# Designing a nanobody against a core-binding domain protein

The target is a core-binding (CB) domain-containing protein from unclassified Gammaproteobacteria.

Target sequence: MQQTEAAICEGRHFKTVESRKHTLQETIDRYLKFVLPSKKPNSQKDQSKQLKWWERSIGYLSLADVTPAIIAEQRDKLSQGKTPKGNDRTPATVNRYLAILSHLFTLSVKEWGWAYENPVLKVTRLL

Starting nanobody, numbered sequentially rather than by an antibody scheme: DVQLVESGGGLVQPGGSLRLSCAYSGSISSIDEADWYRQAPGKERELVAGIIFLRSIYADSTNYADSVKGRFTISRDSAKNTVYLQMNSLKPEDTAVYYCNADSVVGLELYDYWGQGTQVTVSS

The two are predicted to dock like this:
């Protein structure tokens, strides 16, 4: 077995094991505590609501279990939701929910080492 | 539905203290964050303090307007379904109606709730 293949397999295995140790709920709490405070006040309020929505819907899953298929299912549920006045939620709003989740996963991969890949990148945005 | 009831307002001298309470009831296991706003006569409503409920090892995430930092403290007691605003070293410019606001996700729908307000008057 080549050293390169073994090193790749061990790296993928380690990252996969790490992503099973952390739930999306824990990761959202880390984001809310340390990342969100650096943003503009209006963005803080919008993004905390968006992240709490993700937490309530799929926060119980480990990061490894947050697959593109699961995210797409939640995107579709979110797009079917209504505002308090009964209007359909806009595609732009749904895409903002996806964007904040994507940023969370990018940090989880690049800075925290809690995730192997960003699954949101594989999910189609709404038009 | 969630109902918010503020209490604890009143008349106090400069330098004094008050503790405001925001009791929430109804489908309350779902409150995710709460804020205190205030509105003085002739002014726009402004954010005073906020708390985001966290469930991991981190303490709740709190934030404050610059005008109240070091004097006001937001906290919660989930066993009592209540959010508090401890206001110390009160100044006449803190005179306002104080409103509690809460946000929740219930059945994957977003809800935004407001209380009726409680008057705080800081005067000699």
């Amino acid at each position: 077995m080549q050293q390169t293949e073994a090193a790749i397999c061990e790296g993928r295995h380690f990252k996969t094991v790490e992503s099973r140790k952390h739930t999306l709920q824990e990761t959202i709490d880390r984001y809310l505590k340390f990342v969100l405070p650096s943003k503009k006040p209006n963005s803080q309020k919008d993004q905390s609501k968006q992240l709490k929505w993700w937490e309530r819907s799929i926060g119980y899953l480990s990061l490894a279990d947050v697959t593109p298929a699961i995210i797409a299912e939640q995107r579709d549920k979110l797009s079917q939701g209504k505002t308090p006045k009964g209007n359909d939620r806009t595609p732009a709003t749904v895409n903002r929910y996806l964007a904040i989740l994507s940023h969370l996963f990018t940090l989880s991969v690049k800075e925290w080492g809690w995730a192997y890949e960003n699954p949101v990148l594989k999910v189609t945005r709404l038009l | 539905d969630v109902q918010l009831v503020e209490s604890g307002g009143g008349l106090v001298q400069p330098g004094g203290s008050l503790r405001l309470s925001c009791a929430y009831s109804g489908s309350i296991s779902s409150i995710d964050e709460a804020d205190w706003y205030r509105q003085a006569p002739g002014k726009e409503r402004e954010l005073v303090a906020g708390i985001i409920f966290l469930r991991s090892i981190y303490a709740d995430s709190t934030n404050y307007a610059d005008s109240v930092k070091g004097r006001f403290t937001i906290s919660r007691d989930s066993a009592k379904n209540t959010v508090y605003l401890q206001m110390n070293s009160l100044k006449p410019e803190d005179t306002a109606v104080y409103y509690c606001n809460a946000d929740s996700v219930v059945g994957l729908e977003l809800y935004d709730y407001w209380g009726q307000g409680t008057q705080v008057t800081v005067s000699s």

None of these binders was made or tested; all structures and binding effects are predictions.

## 1. Mutant I57G, V105I, G107D

In the starting binder, Val105 rests against target Lys52, Trp53 and Arg56, while Ile57 and Gly107 make no lasting contact. Together the mutations are predicted to be helpful, and this mutant becomes the working design.

Ile105 keeps the same partners, and Gly57 and Asp107 remain unengaged. Elsewhere, binder Ser56 reaches target Glu26, Leu108 reaches target Arg56, and Glu109 hydrogen-bonds to the backbone of target Lys82. Isoleucine may fill its site better, but no single mutation can take the credit.

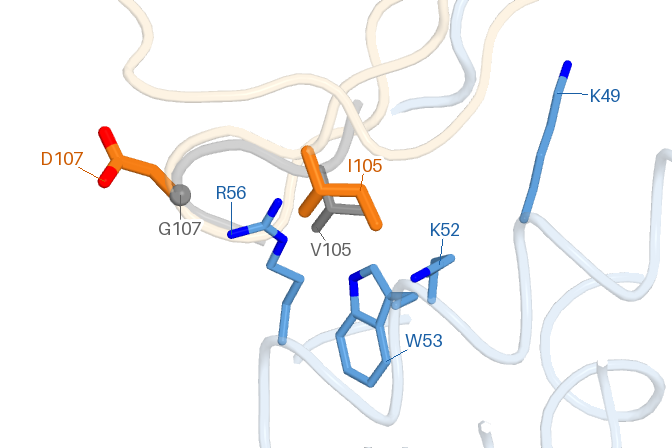
V105I and G107D near target Lys52, Trp53 and Arg56, with old side chains gray, new ones orange and target residues blue. These views use one predicted model apiece and draw its polar contacts as dashes; some don't hold up in repeat predictions, and the text doesn't count them.

## 2. Mutant Y58Q, D103K

Binder Tyr58 lies across target Asp29, Arg30, Lys33 and Phe34, and Asp103 forms salt bridges with target Lys45 and Lys49. Computed binding goes down sharply, so the working design stands.

The mutant cannot be placed reliably on the target. Plausibly, glutamine lacks the ring's broad surface, and Lys103 is repelled by the target's lysines.

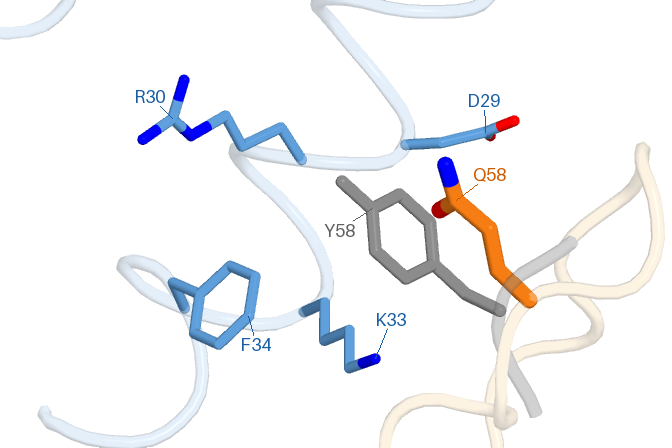
Y58Q beside target Asp29, Arg30, Lys33 and Phe34.

## 3. Mutant L54F, S56T, D103P

Binder Leu54 touches target Asp29, Leu32 and Lys33. Ser56 hydrogen-bonds to target Gln25 and Asp29, and Asp103 pairs with target Lys45 and Lys49. The combination is predicted to be harmful and is dropped.

Phe54 keeps leucine's partners, but Thr56 loses the bond to Gln25, and Pro103 only leans on Lys49. Binder Asp112 picks up a salt bridge with that lysine, while backbone bonds from binder Arg55 and Asp60 disappear. Lost polar contacts are a likely cause.

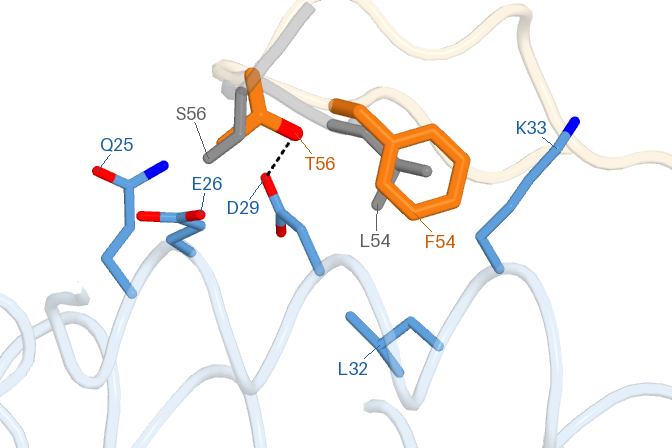
S56T and L54F with target Gln25, Glu26, Asp29, Leu32 and Lys33.

## 4. Mutant R55W, Y58F

Binder Arg55 touches target Gln25, bonds through its backbone to target Asp29 and forms a salt bridge with target Glu55. Tyr58 covers the target patch of Asp29, Arg30, Lys33 and Phe34. This pair is predicted to be very harmful and is not kept.

No dependable bound structure emerges. Tryptophan's bulk or the missing tyrosine hydroxyl could be responsible, but the two cannot be separated.

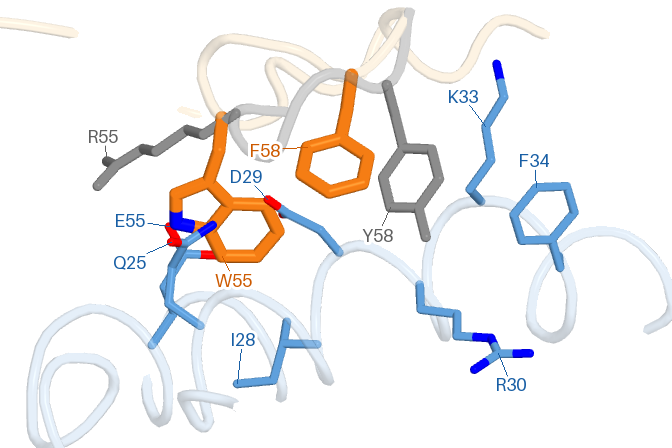
R55W and Y58F overlaid on the working design's pose, near target Gln25, Asp29, Phe34 and Glu55.

## 5. Mutant L54Y, Y58P, D103R

Binder Leu54 and Tyr58 both sit against target Asp29 and Lys33, while Asp103 pairs with target Lys45 and Lys49. With all three replaced, computed binding goes far down, and the mutant is discarded.

Its position on the target is uncertain. Arginine would bring positive charge to a positive site, and proline may distort CDR2, the second binding loop.

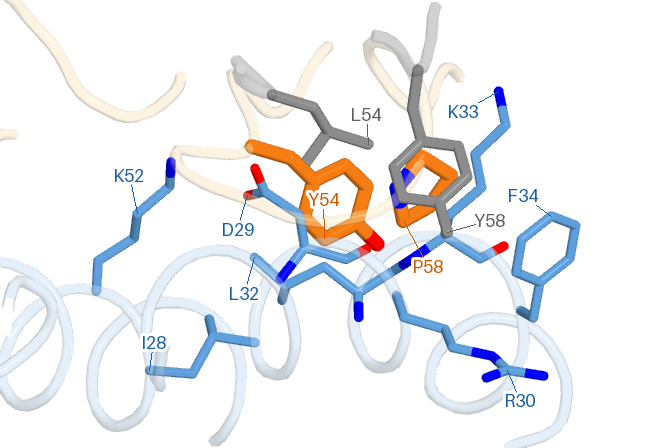
L54Y and Y58P overlaid on the working design's pose, near target Asp29, Leu32, Lys33 and Phe34.

## 6. Mutant L54Q, Y58G

Between them, binder Leu54 and Tyr58 cover target Asp29, Arg30, Leu32, Lys33 and Phe34. These mutations are predicted to be strongly harmful, and neither is retained.

Again there is no trustworthy bound arrangement. Because binder Asp103 is intact, the CDR2 changes alone suffice for the loss, probably by removing nonpolar surface that covers the target helix.

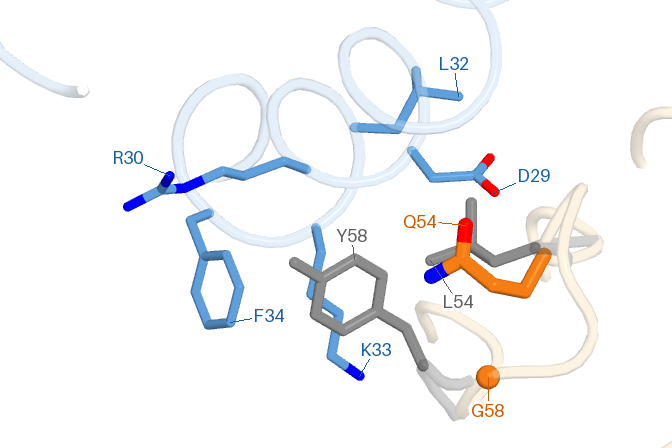
Y58G and L54Q overlaid on the working design's pose, with target Asp29, Arg30, Leu32, Lys33 and Phe34.

## 7. Mutant I52F, S56T, I105T

Binder Ile52 touches target Ser48, Ser56 bonds to target Gln25 and Asp29, and Ile105 sits among target Lys52, Trp53 and Arg56. Computed binding goes down steeply, leaving the working design unchanged.

The complex is too uncertain to read contacts from. Phenylalanine may crowd its site, and Thr105 puts a hydroxyl where a hydrocarbon met the target's tryptophan.

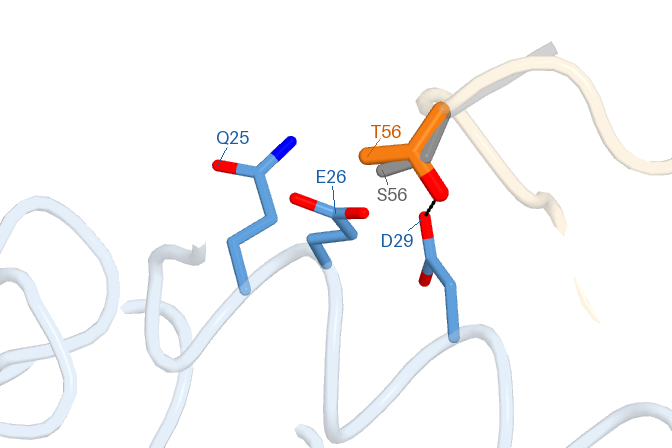
S56T beside target Gln25, Glu26 and Asp29.

## 8. Mutant I31M, Y58G, D103T

Binder Ile31 only grazes target Arg56, Tyr58 covers the patch around target Phe34, and Asp103 pairs with target Lys45 and Lys49. The set is predicted to be harmful and is left behind.

Met31 stays peripheral, Gly58 loses contact, and Thr103 merely touches Lys49. New contacts, including a salt bridge from binder Asp112 to target Lys49, apparently fail to replace the ring and the charge. A bound structure is still modelled without Tyr58, however.

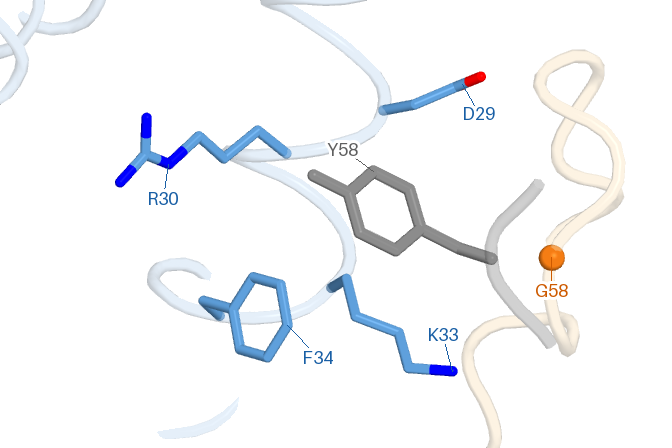
Y58G with target Asp29, Arg30, Lys33 and Phe34.

## 9. Mutant I52L, S56Y, E109Y

Binder Ile52 meets target Ser48, Ser56 bonds to target Gln25 and Asp29, and Glu109 bonds to the backbone of target Lys82. Computed binding goes down a long way, so nothing carries forward.

Leu52 additionally reaches target Leu32. Tyr56 keeps the bond to Gln25 but not to Asp29, and Tyr109 touches Lys82 without bonding. Binder Phe53 also loses its backbone bond to target Lys52. These losses may outweigh a new salt bridge from binder Arg55 to Asp29.

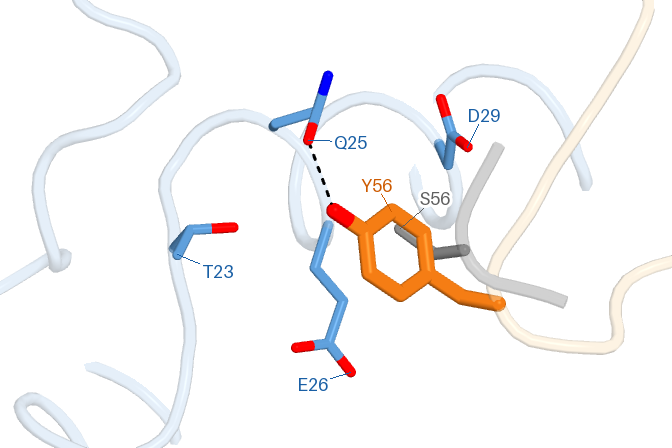
S56Y near target Thr23, Gln25, Glu26 and Asp29.

## 10. Mutant I52R, D103E, I105F

Binder Ile52 contacts target Ser48, Asp103 bridges target Lys45 and Lys49, and Ile105 lies against target Lys52, Trp53 and Arg56. Predicted to be very harmful, the combination is rejected.

Arg52 and Phe105 keep the old partners, while Glu103 retains its salt bridge only with Lys45. Binder Leu108 no longer packs against Trp53, perhaps displaced by the new ring. Arginine may also suit this lysine-rich target helix poorly.

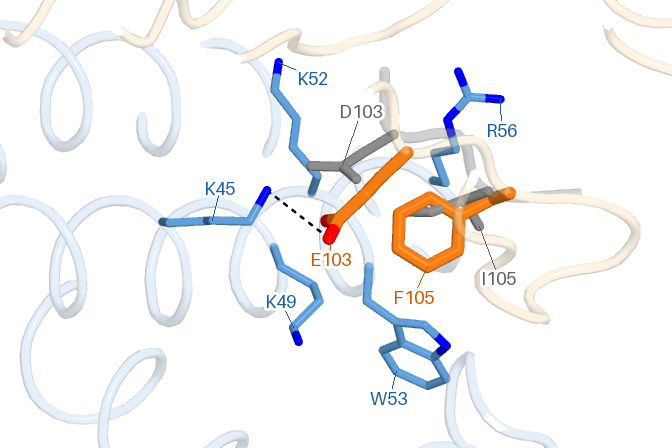
I105F and D103E with target Lys45, Lys49, Lys52, Trp53 and Arg56.

## 11. Mutant I105V, L108G

Binder Ile105 touches target Lys52, Trp53 and Arg56. Leu108 lies over target Trp53, Arg56 and Ser57, with a backbone hydrogen bond to Trp53. The pair is predicted to be harmless but brings no clear gain, so the working design stays.

Val105 loses Lys52, Gly108 keeps only the backbone bond, and binder Leu110 now touches Trp53. The side chain at 108 seems dispensable, perhaps because the backbone supplies the useful interaction.

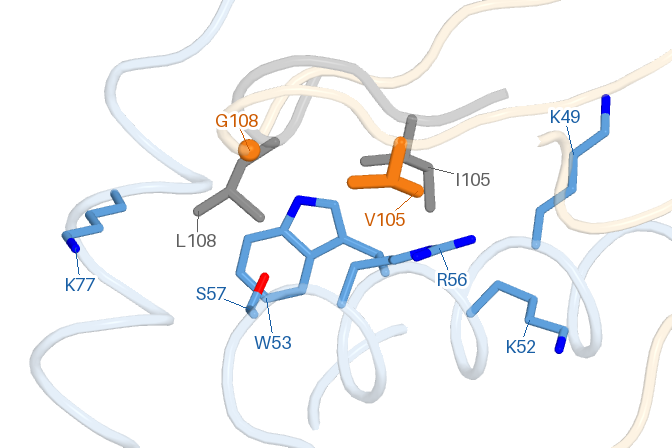
I105V and L108G near target Lys52, Trp53, Arg56 and Ser57.

## 12. Mutant L54I, Y58S, L108V

Binder Leu54 and Tyr58 cover the target helix between Asp29 and Phe34, and Leu108 covers target Trp53, Arg56 and Ser57. Computed binding goes down greatly, and the mutant is set aside.

Ile54 loses target Lys33, which becomes the only partner of Ser58. Val108 holds only Trp53, and binder Ser56 lets go of target Gln25 and Glu26. Since glycine is tolerated at 108, the CDR2 mutations are the likelier cause.

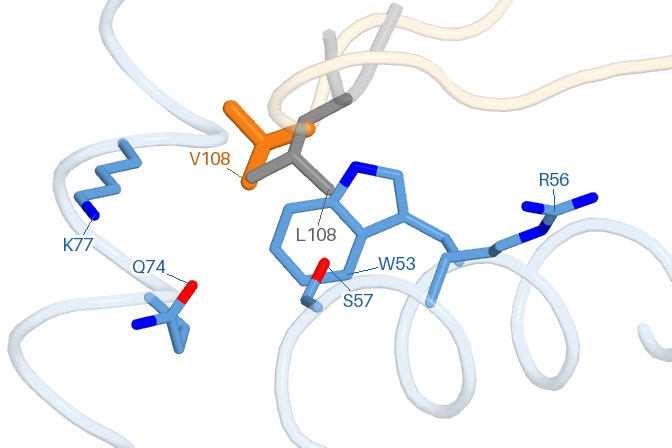
L108V beside target Trp53, Arg56 and Ser57.

## 13. Mutant F53W, A59W

Binder Phe53 and Ala59 hydrogen-bond through their backbones to target Lys52 and Lys33, respectively. The two tryptophans are predicted to be severely harmful and are not adopted.

Binder Trp53 keeps its backbone bond, whereas Trp59 trades its bond for packing against Lys33. Added bulk may strain the loop, though the contacts hardly explain so large a drop.

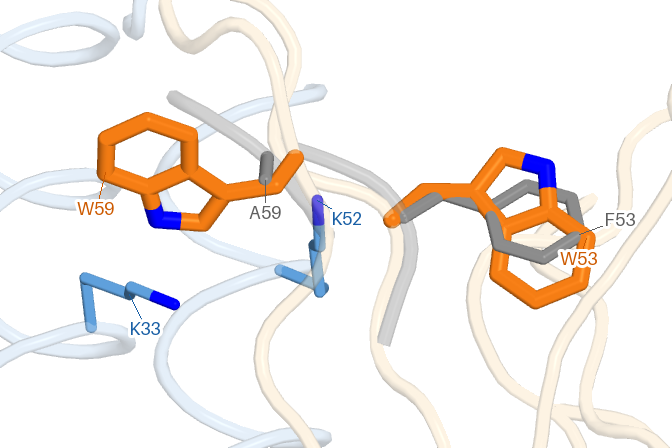
A59W and F53W with target Lys33 and Lys52.

## 14. Mutant R55S, L108S, E109S

Binder Arg55 forms a salt bridge with target Glu55, Leu108 rests on target Trp53, Arg56 and Ser57, and Glu109 bonds to the backbone of target Lys82. Computed binding is essentially unchanged, and the working design remains as it is.

Ser55 loses the bridge but hydrogen-bonds to target Gln25 and Asp29. Ser108 keeps the backbone bond to Trp53 and adds one to target Arg89, while Ser109 still bonds to Lys82. The new hydrogen bonds may offset what the larger side chains supplied.

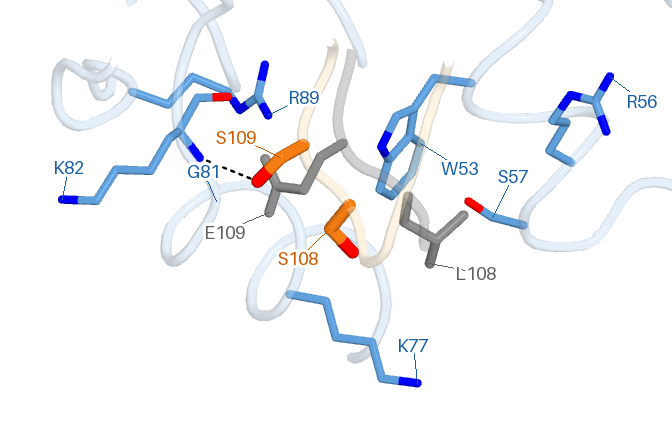
L108S and E109S near target Trp53, Lys77, Lys82 and Arg89.

## 15. Mutant I28T, A34I

Binder Ile28 and Ala34 belong to CDR1, and neither touches the target consistently. Computed binding goes up, making this mutant the working design.

Thr28 and Ile34 make no lasting contact either. However, binder framework residues Tyr37, Leu47 and Asn63 now meet target Lys45, Pro41 and Gln44, respectively. Salt bridges from binder Glu33 to target Lys45 and from binder Asp103 to target Lys49 are lost. The effect is probably indirect, through a shift in how the nanobody sits.

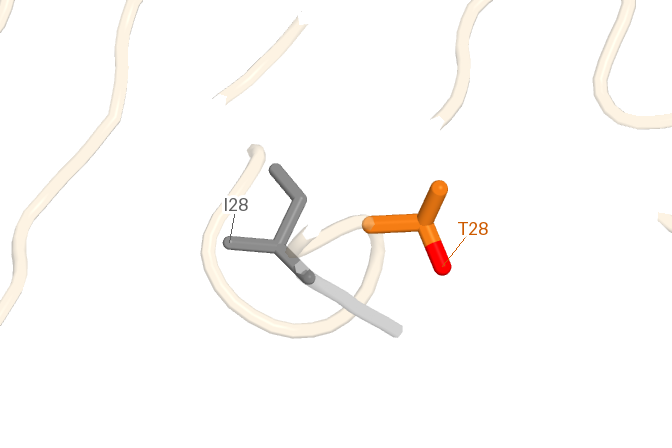
I28T, with the parent binder overlaid on the mutant's pose and no target residue near enough to draw.

## 16. Mutant S30K, L54G, L110F

Binder Ser30 just brushes target Arg56. Leu54 contacts target Asp29, Leu32 and Lys33, and Leu110 contacts target Lys49, Trp53 and Pro84. The trio is predicted to be highly harmful and is dropped.

Phe110 keeps the same partners, but Gly54 loses contact. Lys30 gains a backbone bond to Arg56 while placing a like charge beside it, and binder Ser29 loses its own bond there. Lost packing and repulsion probably both contribute.

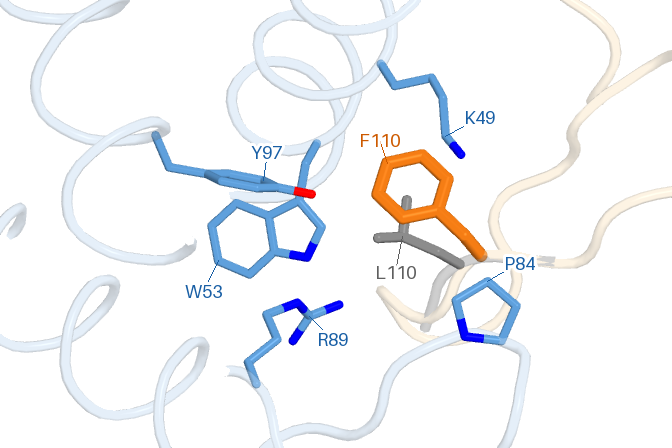
L110F among target Lys49, Trp53, Pro84, Arg89 and Tyr97.

## 17. Mutant S30V, I52L

Binder Ser30 lies at the edge of target Arg56, and Ile52 rests on target Ser48. Computed binding goes down markedly, and neither mutation is kept.

Val30 bonds through its backbone to Arg56, and Leu52 adds contact with target Leu32. Meanwhile, binder Leu54 loses target Asp29, and binder Ser61 loses its bond to the Leu32 backbone. Leucine's different branching may unsettle CDR2, as mutant 9 also suggests, though I52L is never tested alone.

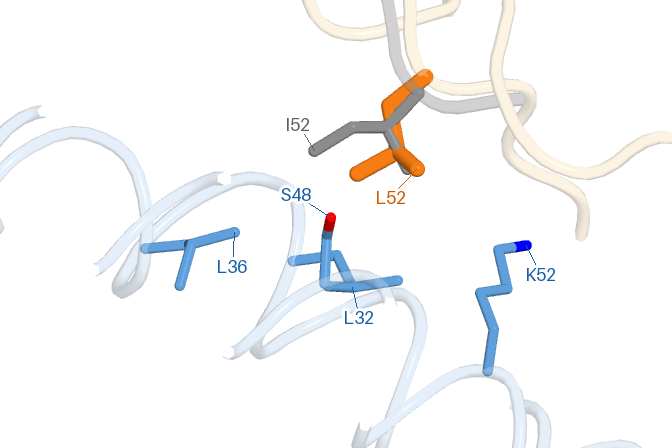
I52L with target Leu32, Leu36, Ser48 and Lys52.

## 18. Mutant S30E, E33N, D103E

Binder Ser30 skims target Arg56, Glu33 hydrogen-bonds to target Ser48, and Asp103 pairs with target Lys45. These mutations are predicted to be harmful and are not carried forward.

Glu103 preserves the salt bridge, and Glu30 makes a backbone bond to Arg56 as binder Ser29 loses its own. The shorter Asn33 scarcely reaches Ser48, so that missing hydrogen bond is a plausible cause.

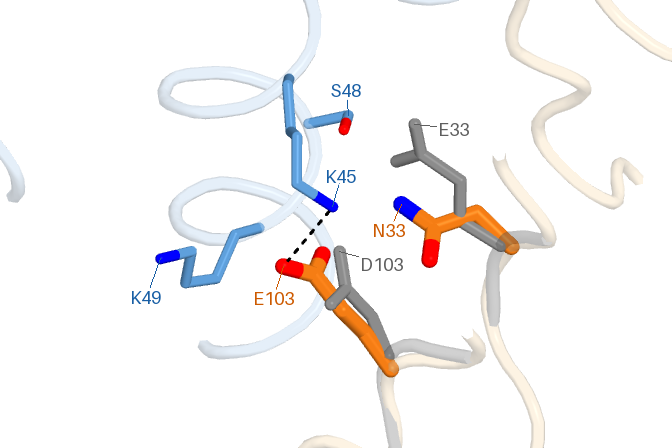
D103E and E33N near target Lys45, Ser48 and Lys49.

## What the predictions favor

The best design is mutant 15, which carries I28T, A34I, I57G, V105I and G107D. Its computed binding is far better than that of the starting nanobody, and its interface is modelled with confidence.

Final sequence: DVQLVESGGGLVQPGGSLRLSCAYSGSTSSIDEIDWYRQAPGKERELVAGIIFLRSGYADSTNYADSVKGRFTISRDSAKNTVYLQMNSLKPEDTAVYYCNADSIVDLELYDYWGQGTQVTVSS

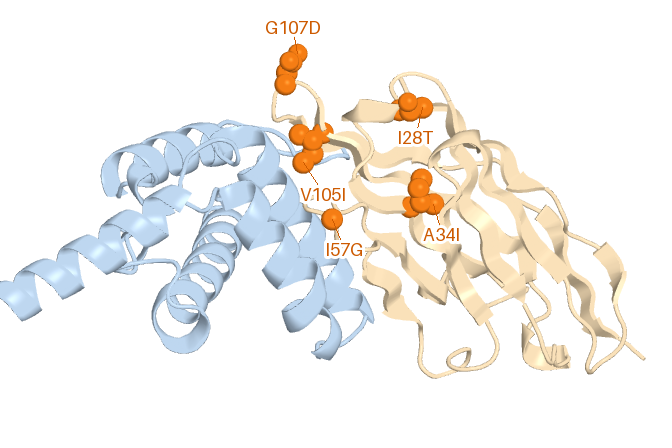
The whole final complex, with the target pale blue, the binder pale orange and side chains that differ from the start as orange spheres.

Every mutant combines mutations, so preferences at single positions are inferences. Along the target helix from Gln25 to Phe34, the predictions favor nonpolar cover from binder Leu54, an aromatic ring at Tyr58 and a small hydrogen-bonding side chain at Ser56. They also favor keeping binder Ile52 against target Ser48, and the backbone bonds of binder Phe53 and Ala59.

The target's positively charged helix calls for acidic partners: binder Asp35 and Asp103 for target Lys45, and binder Asp32 for target Arg56, with binder Glu33 bonding to target Ser48. Around target Trp53, the predictions favor a medium aliphatic side chain at binder position 105 and a backbone bond from 108. Binder positions 55, 108 and 109 accept serine together, and positions outside the interface, such as 28 and 34, are worth varying.

The changes to avoid are positive charges facing the target's lysines and arginines, loss of packing at binder positions 54 and 58, and extra bulk in CDR2.